Substitutions in a minibinder against peptide-methionine (R)-S-oxide reductase

Our target is a eukaryotic peptide-methionine (R)-S-oxide reductase, with this sequence: MASNPIPVEKSEEEWRAILSPEQFHILRQKGTEPKGTGHYDKFYDEGVYKCAGCGTPLYKSTTKFDSGCGWPAFFEGLPGTINRSPDPDGRRTEITCAACGGHLGHVFKGEGHPVPTDERHCVNSVSIKFVPAP

We start from this minibinder: SEEERRRRDEFFYYYFALKAALARRGIILPPLKYQPDYYDLDEMKRLFAKYGVEFPEDFKDYEYYYP

Structure prediction before any mutation:
Amino acid sequence: MASNPIPVEKSEEEWRAILSPEQFHILRQKGTEPKGTGHYDKFYDEGVYKCAGCGTPLYKSTTKFDSGCGWPAFFEGLPGTINRSPDPDGRRTEITCAACGGHLGHVFKGEGHPVPTDERHCVNSVSIKFVPAP
Amino acid sequence: SEEERRRRDEFFYYYFALKAALARRGIILPPLKYQPDYYDLDEMKRLFAKYGVEFPEDFKDYEYYYP
């Protein structure tokens, strides 16, 4: 099924035309939804999560876990789809969609969660869109 | 600017909180018509009051070091 992501480049004005104000705030302006408010926070249906901006598949439901943090958490992204970039203050590492650069959230390492990668991709629900398994 | 970013973050903090509270009551807010570049806290408080939702007091204590 999955193919490698095709790069998506749009101007800020083009993104404003297709994204909701909420999506634009999160994906393009690096905003954060409040803890516990996202509709995927306590959601564990089988399927795939796509970038809400460009549609690139990013996470499988099988990598989603309950971290207790109040945001959707994944321990691994689909290959080649997640870019990492240190925040300017050096504290956290931002994760973005590799195709369009949309802000997803941050990745945390070494927290001791019982997951294969010992990573937590802490992702805004607004940044992703769930597609159920067939 | 940093102040404009803070005002924008504050607006969306309250807006998302209101959406979540109303969604639990089965109420769907109309879509925002435009991206807010300026934010009036009193207007946001009036919006919460309009829908009968208690205005949250925790934004100043909220740390945005999660996603």

Every structure and outcome here reflects how a prediction model sees the interface, and none comes from a laboratory.

With the starting design as our reference, we begin with glutamate in place of Gln35, a binder loop residue that rests against the target's Arg16. The variant is predicted to bind worse. Glu35 forms a salt bridge with that arginine, but the binder's Phe16 loses contact with the target's Glu33, so the new charge pair may not repay the lost packing.

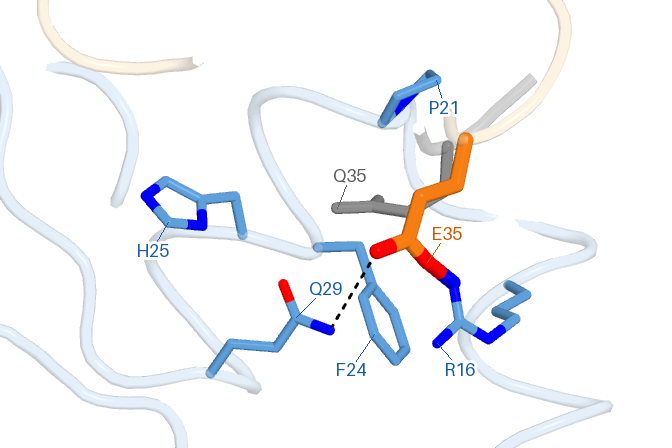
Glutamate (orange) in place of the binder's Gln35 (gray), with target residues including Arg16 and Pro21 in blue. Dashes in these pictures mark polar contacts in a single prediction; the text goes by what most predictions agree on, which may be fewer bonds.

Next we combine phenylalanine in place of Tyr15, glutamate in place of Ala20 and leucine in place of Gln35. The tyrosine hydrogen-bonds to the target's Glu22, while the others touch its Thr37 and Arg16, respectively. By the model, this design is far less likely to bind. It cannot be placed reliably, and although the missing hydroxyl is a suspect, we cannot separate the three effects.

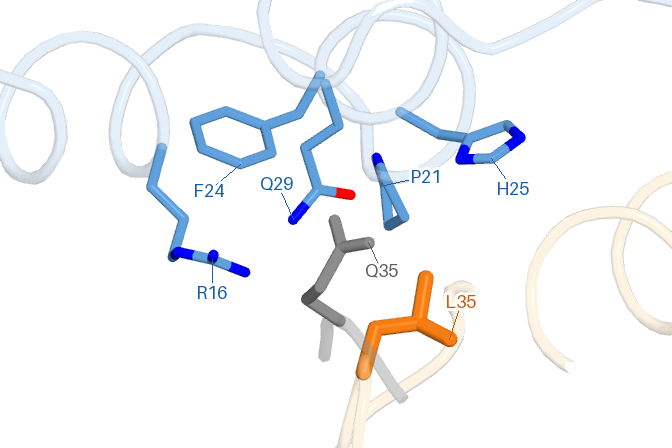
Leucine in place of Gln35, with the target's Arg16, Pro21 and Phe24.

Now consider valine in place of Asp9, on the binder's first helix, which just grazes the target's His25. This substitution is predicted to diminish binding. Valine grazes the same histidine, so the contacts give no explanation, though a polar side chain may suit that neighbor better.

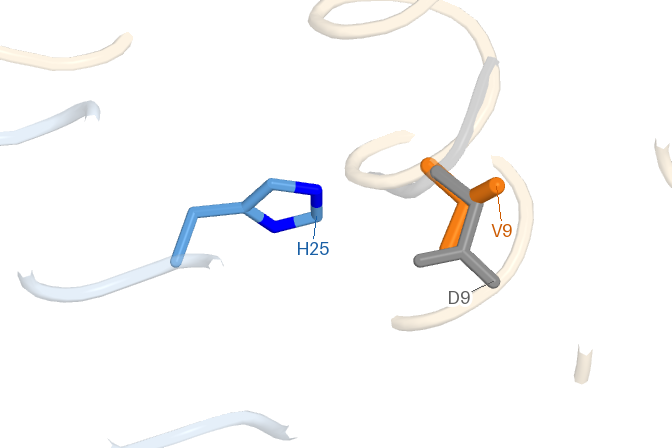
Valine in place of Asp9, beside the target's His25.

In the binder's tail, we try glutamate in place of Tyr66, which lies against the target's Trp71 and makes a backbone hydrogen bond to its Arg92. Predicted binding is about the same. Glu66 touches the target's Trp71 and Phe108, moves its backbone bond to Trp71 and forms a salt bridge with Arg120, apparently an even trade. We keep the tyrosine.

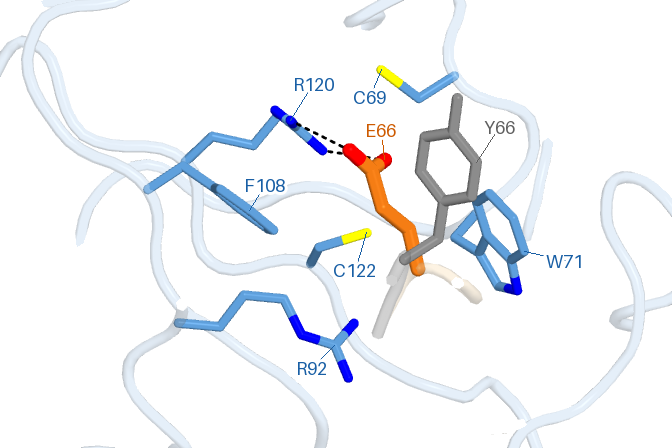
Glutamate in place of Tyr66, with the target's Trp71, Phe108 and Arg120.

The next trial puts tyrosine in place of Phe12, leucine in place of Phe16 and methionine in place of Tyr62. Phe12 covers the target's Pro21, Glu22 and His25; Phe16 meets its Glu22, Ile26, Glu33, Pro34 and Val126; and Tyr62 skims its Pro34 and Lys35. The result is predicted to bind far worse, with no dependable placement. Disturbing the two well-packed rings is a plausible cause, though no substitution is isolated.

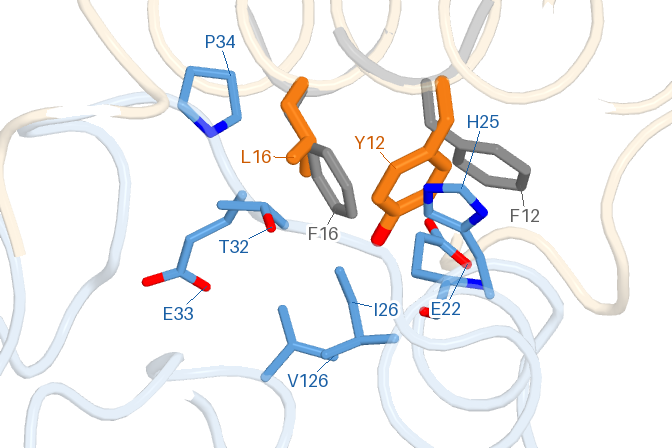
Leucine in place of Phe16 and tyrosine in place of Phe12, overlaid on the reference pose with the target's Glu22, His25 and Ile26.

Then come lysine in place of Arg8, leucine in place of Ala20 and phenylalanine in place of Tyr66. The arginine hydrogen-bonds to the target's Gln29, the alanine sits against its Thr37, and the tyrosine meets its Trp71 and Arg92. Together these are predicted to diminish binding sharply. The model settles on no clear arrangement; lysine's shorter reach or leucine's bulk could contribute.

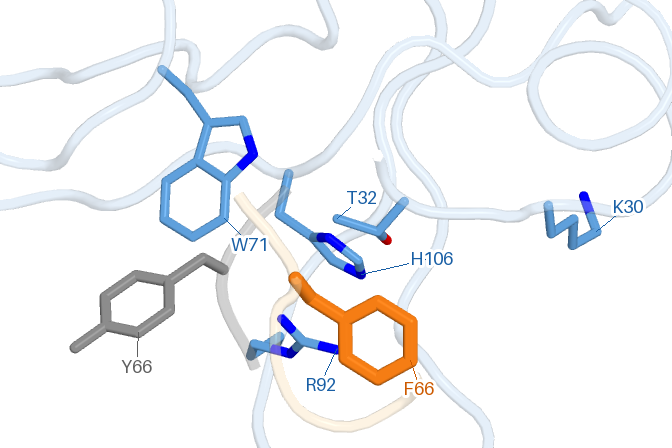
Phenylalanine in place of Tyr66, with the target's Trp71 and Arg92.

Take isoleucine in place of Gln35, glutamine in place of Tyr64 and histidine in place of Pro67. The old residues touch, in turn, the target's Arg16, Thr32 (faintly) and Trp71. This variant is less likely to bind, by the model. His67 packs against the target's Thr32, Trp71 and Cys122 and hydrogen-bonds with its Arg92, His106 and Cys122. The other two new residues hold no steady contact, which may outweigh those gains.

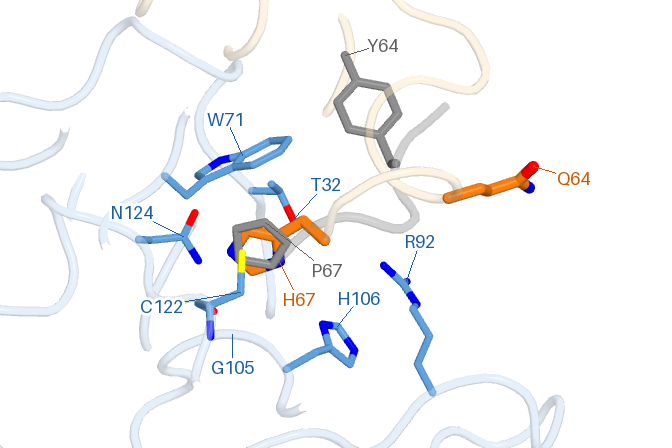
Histidine in place of Pro67 and glutamine in place of Tyr64, with the target's Thr32, Trp71 and Cys122.

What about tryptophan in place of Tyr64, the third-helix residue that brushes the target's Thr32? The prediction hardly moves. The larger ring packs more fully on that threonine, seemingly to little benefit, and the reference stays.

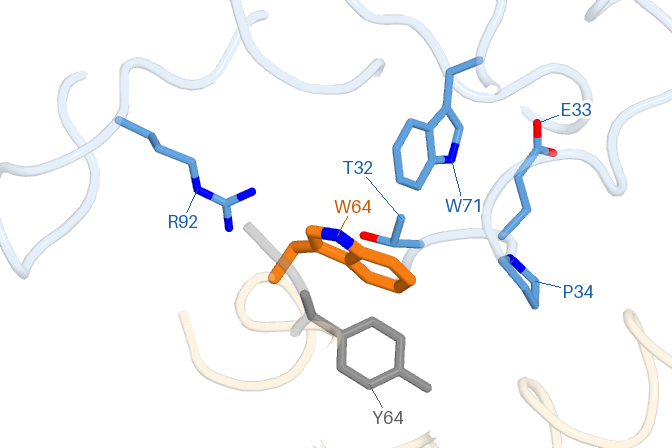
Tryptophan in place of Tyr64, near the target's Thr32.

On the same helix, we put leucine in place of Tyr62, which lightly touches the target's Pro34 and Lys35. This design is predicted to bind about as well. Leucine makes no lasting contact, while the binder's Gln35 picks up the target's Pro21. The ring seems dispensable, but the substitution is not carried forward.

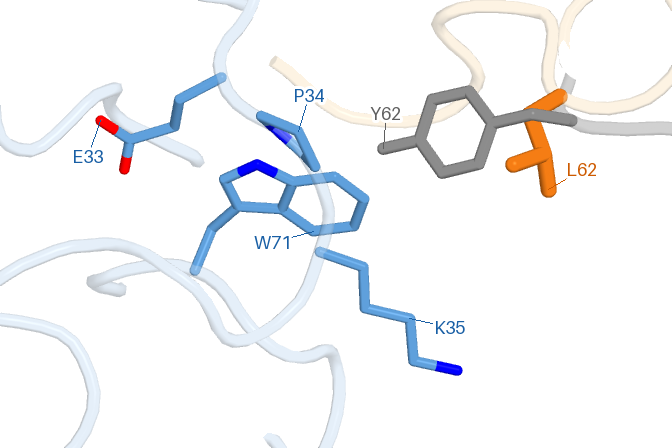
Leucine in place of Tyr62, with the target's Pro34 and Lys35.

Back on the first helix, we try histidine in place of Phe12, whose ring lies across the target's Pro21, Glu22 and His25. By the model, binding becomes far less likely, and no trustworthy complex emerges. Histidine is also aromatic, but smaller and more polar, so we can infer that this patch favors a hydrophobic ring.

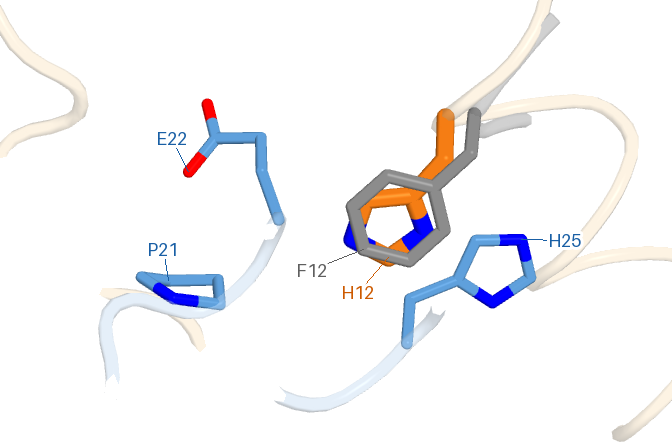
Histidine in place of Phe12, with the target's Pro21, Glu22 and His25.

Our next substitution is lysine in place of Tyr34, a binder loop residue in glancing contact with the target's Pro21. It is predicted to boost binding, and the variant becomes the reference. Lysine's contact is just as faint, but the binder's Tyr64 gains a hydrogen bond to the backbone of the target's Thr32. The benefit may therefore be indirect.

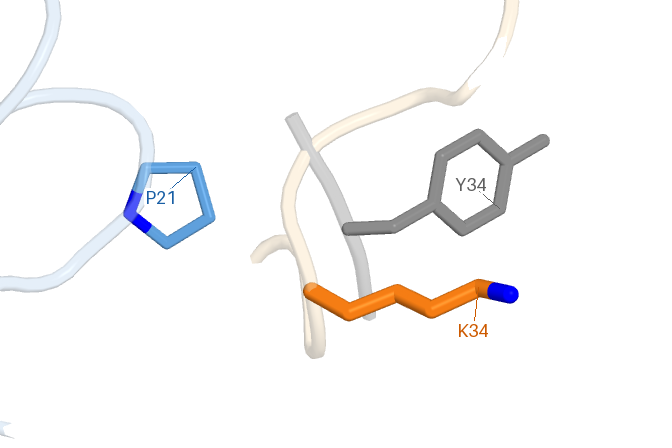
Lysine in place of Tyr34, near the target's Pro21.

To that design we add lysine in place of Ala17, on the first helix, which scarcely reaches the target's Pro34. The variant is predicted to bind better, so the reference now carries both lysines. Lys17 lies against the proline, and its long hydrocarbon stem probably supplies packing that a methyl group cannot.

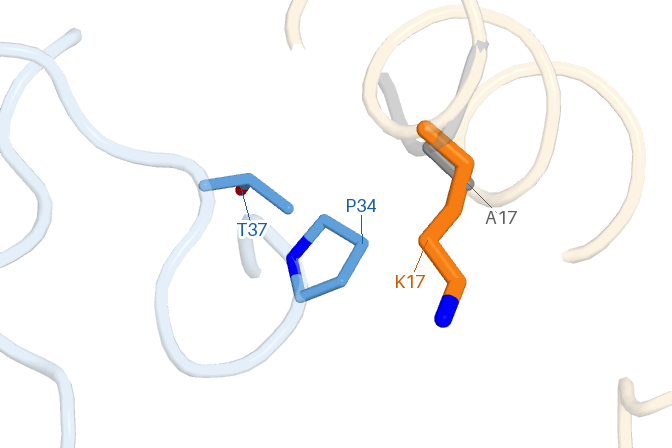
Lysine in place of Ala17, with the target's Pro34 and Thr37.

We return to the loop with methionine in place of Gln35, which now only skims the target's Arg16, Pro21 and Phe24. The model makes this variant less likely to bind. Methionine grazes just the proline; the binder's Leu32 gains contact with the target's Glu22, while the binder's Arg8 loses it with the target's His25. Since glutamate also fares worse, this position may prefer a neutral, polar side chain.

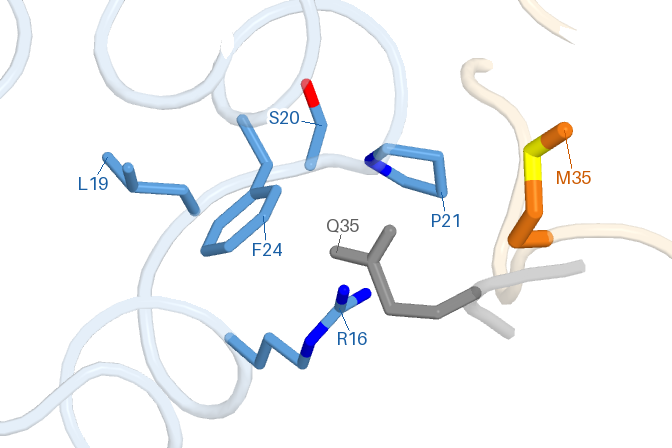
Methionine in place of Gln35, with the target's Arg16, Pro21 and Phe24.

At the binder's tip, we try isoleucine in place of Pro67, which rests on the target's Thr32 and Trp71. Predicted binding is essentially unchanged, and proline stays. Isoleucine keeps both contacts, reaches the target's Cys122 and makes backbone hydrogen bonds to its Arg92 and His106. Extra contacts in the tail seem to count for little.

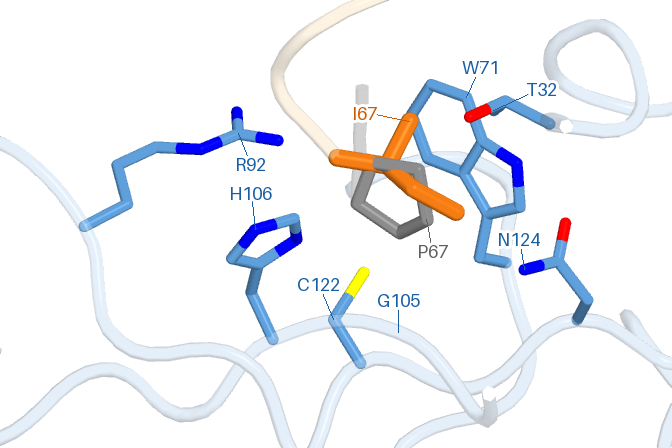
Isoleucine in place of Pro67, with the target's Thr32, Trp71 and Cys122.

Another trial combines asparagine in place of Arg5, tryptophan in place of Tyr13 and lysine in place of Tyr15. The arginine brushes the target's Lys30, and the tyrosines lean on its Pro34 and Glu22, respectively. This combination is predicted to bind much worse. Its placement is too uncertain to read contacts from, but altering both tyrosines may spoil the fit of the first helix.

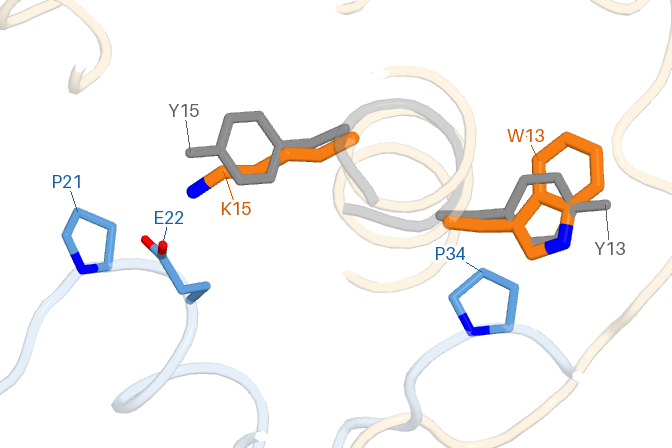
Tryptophan in place of Tyr13 and lysine in place of Tyr15, overlaid on the reference pose with the target's Pro21, Glu22 and Pro34.

Now we put tyrosine in place of Phe16, arginine in place of Ala23 and glutamate in place of Asp61. Only the phenylalanine has steady contacts, with the target's Glu22, Ile26, Glu33, Pro34 and Val126. The set is predicted to boost binding, and all three enter the reference.

The binder shifts. Tyr16 keeps most of that packing, trades the target's Val126 for its His25, and hydrogen-bonds to that histidine and to the backbone of the target's Glu22. Arg23 bonds to the backbone of the target's Thr37, while Glu61 has no steady partner. The binder's Asp9 and Tyr15 gain hydrogen bonds to the target's His25 and Glu22, and the tail leaves the target's Trp71 and meets its Arg91. Adding polar bonds while keeping a ring plausibly helps, but the credit belongs to the set.

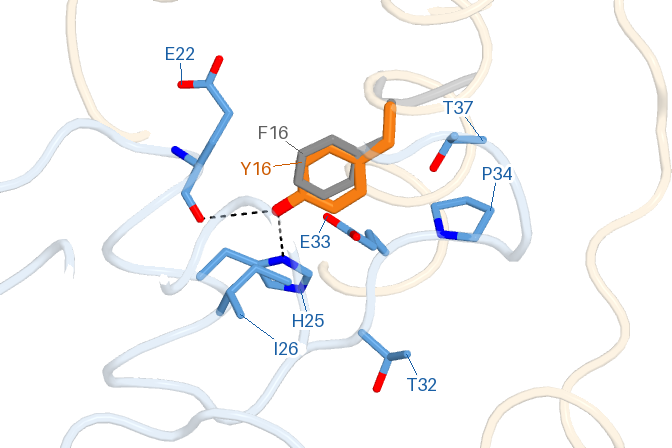
Tyrosine in place of Phe16, with the target's Glu22, His25, Ile26 and Pro34.

Consider lysine in place of Tyr13, asparagine in place of Tyr15 and tryptophan in place of Gln35. The old residues pack, in turn, against the target's Pro34, Glu22 and Pro21, with Tyr15 also making its hydrogen bond. These substitutions are predicted to diminish binding greatly. Lys13 only grazes the target, and Asn15 keeps the bond without the packing, although Trp35 covers the target's Pro21 and Phe24. The binder moves, its tail contacts rearrange, and its Tyr64 lets go of the target's Thr32. Losing the two tyrosine rings may be the main cost.

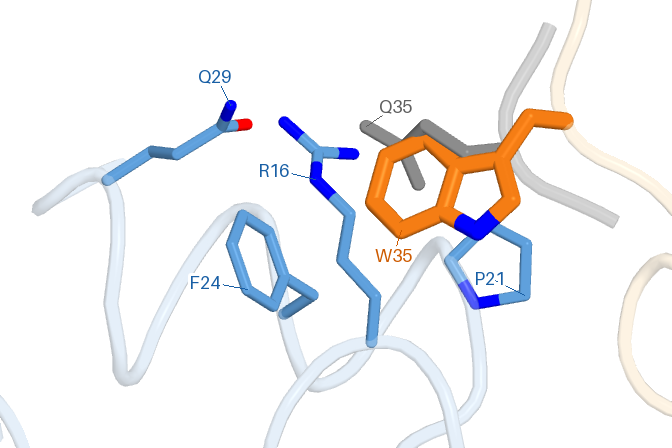
Tryptophan in place of Gln35, with the target's Pro21 and Phe24.

The best design thus carries Tyr16, Lys17, Arg23, Lys34 and Glu61. It has a confidently modelled interface and is predicted to bind far better than the start: SEEERRRRDEFFYYYYKLKAALRRRGIILPPLKKQPDYYDLDEMKRLFAKYGVEFPEDFKEYEYYYP

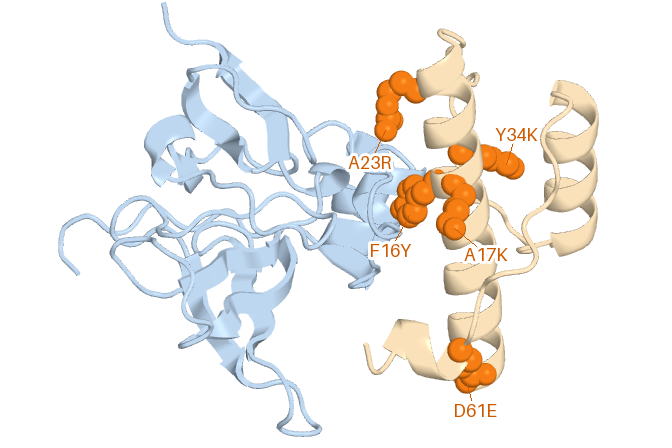
The final complex, with the target pale blue, the binder pale orange and the substituted side chains as orange spheres.

So what does this target want? The predictions favor a first helix that lays aromatic rings across the target's Pro21, Glu22, His25, Ile26 and Pro34. The binder's hydrophobic Phe12 has the clearest support, while the evidence for Tyr13, Tyr15 and Tyr16 comes from combined substitutions. Around the rings, the favored design pairs its Arg8, Asp9, Lys19 and Arg23 with the target's Gln29, His25, Glu22 and Thr37 backbone, respectively, and rests the long Lys17 on the target's Pro34.

In the binder's loop, the predictions favor lysine at 34 and glutamine at 35. They argue against histidine at 12 and valine at 9 and, less certainly, against replacing the helix's tyrosines or enlarging Ala20. The binder's far end tolerates several substitutions, but added contacts there bring no predicted gain on their own.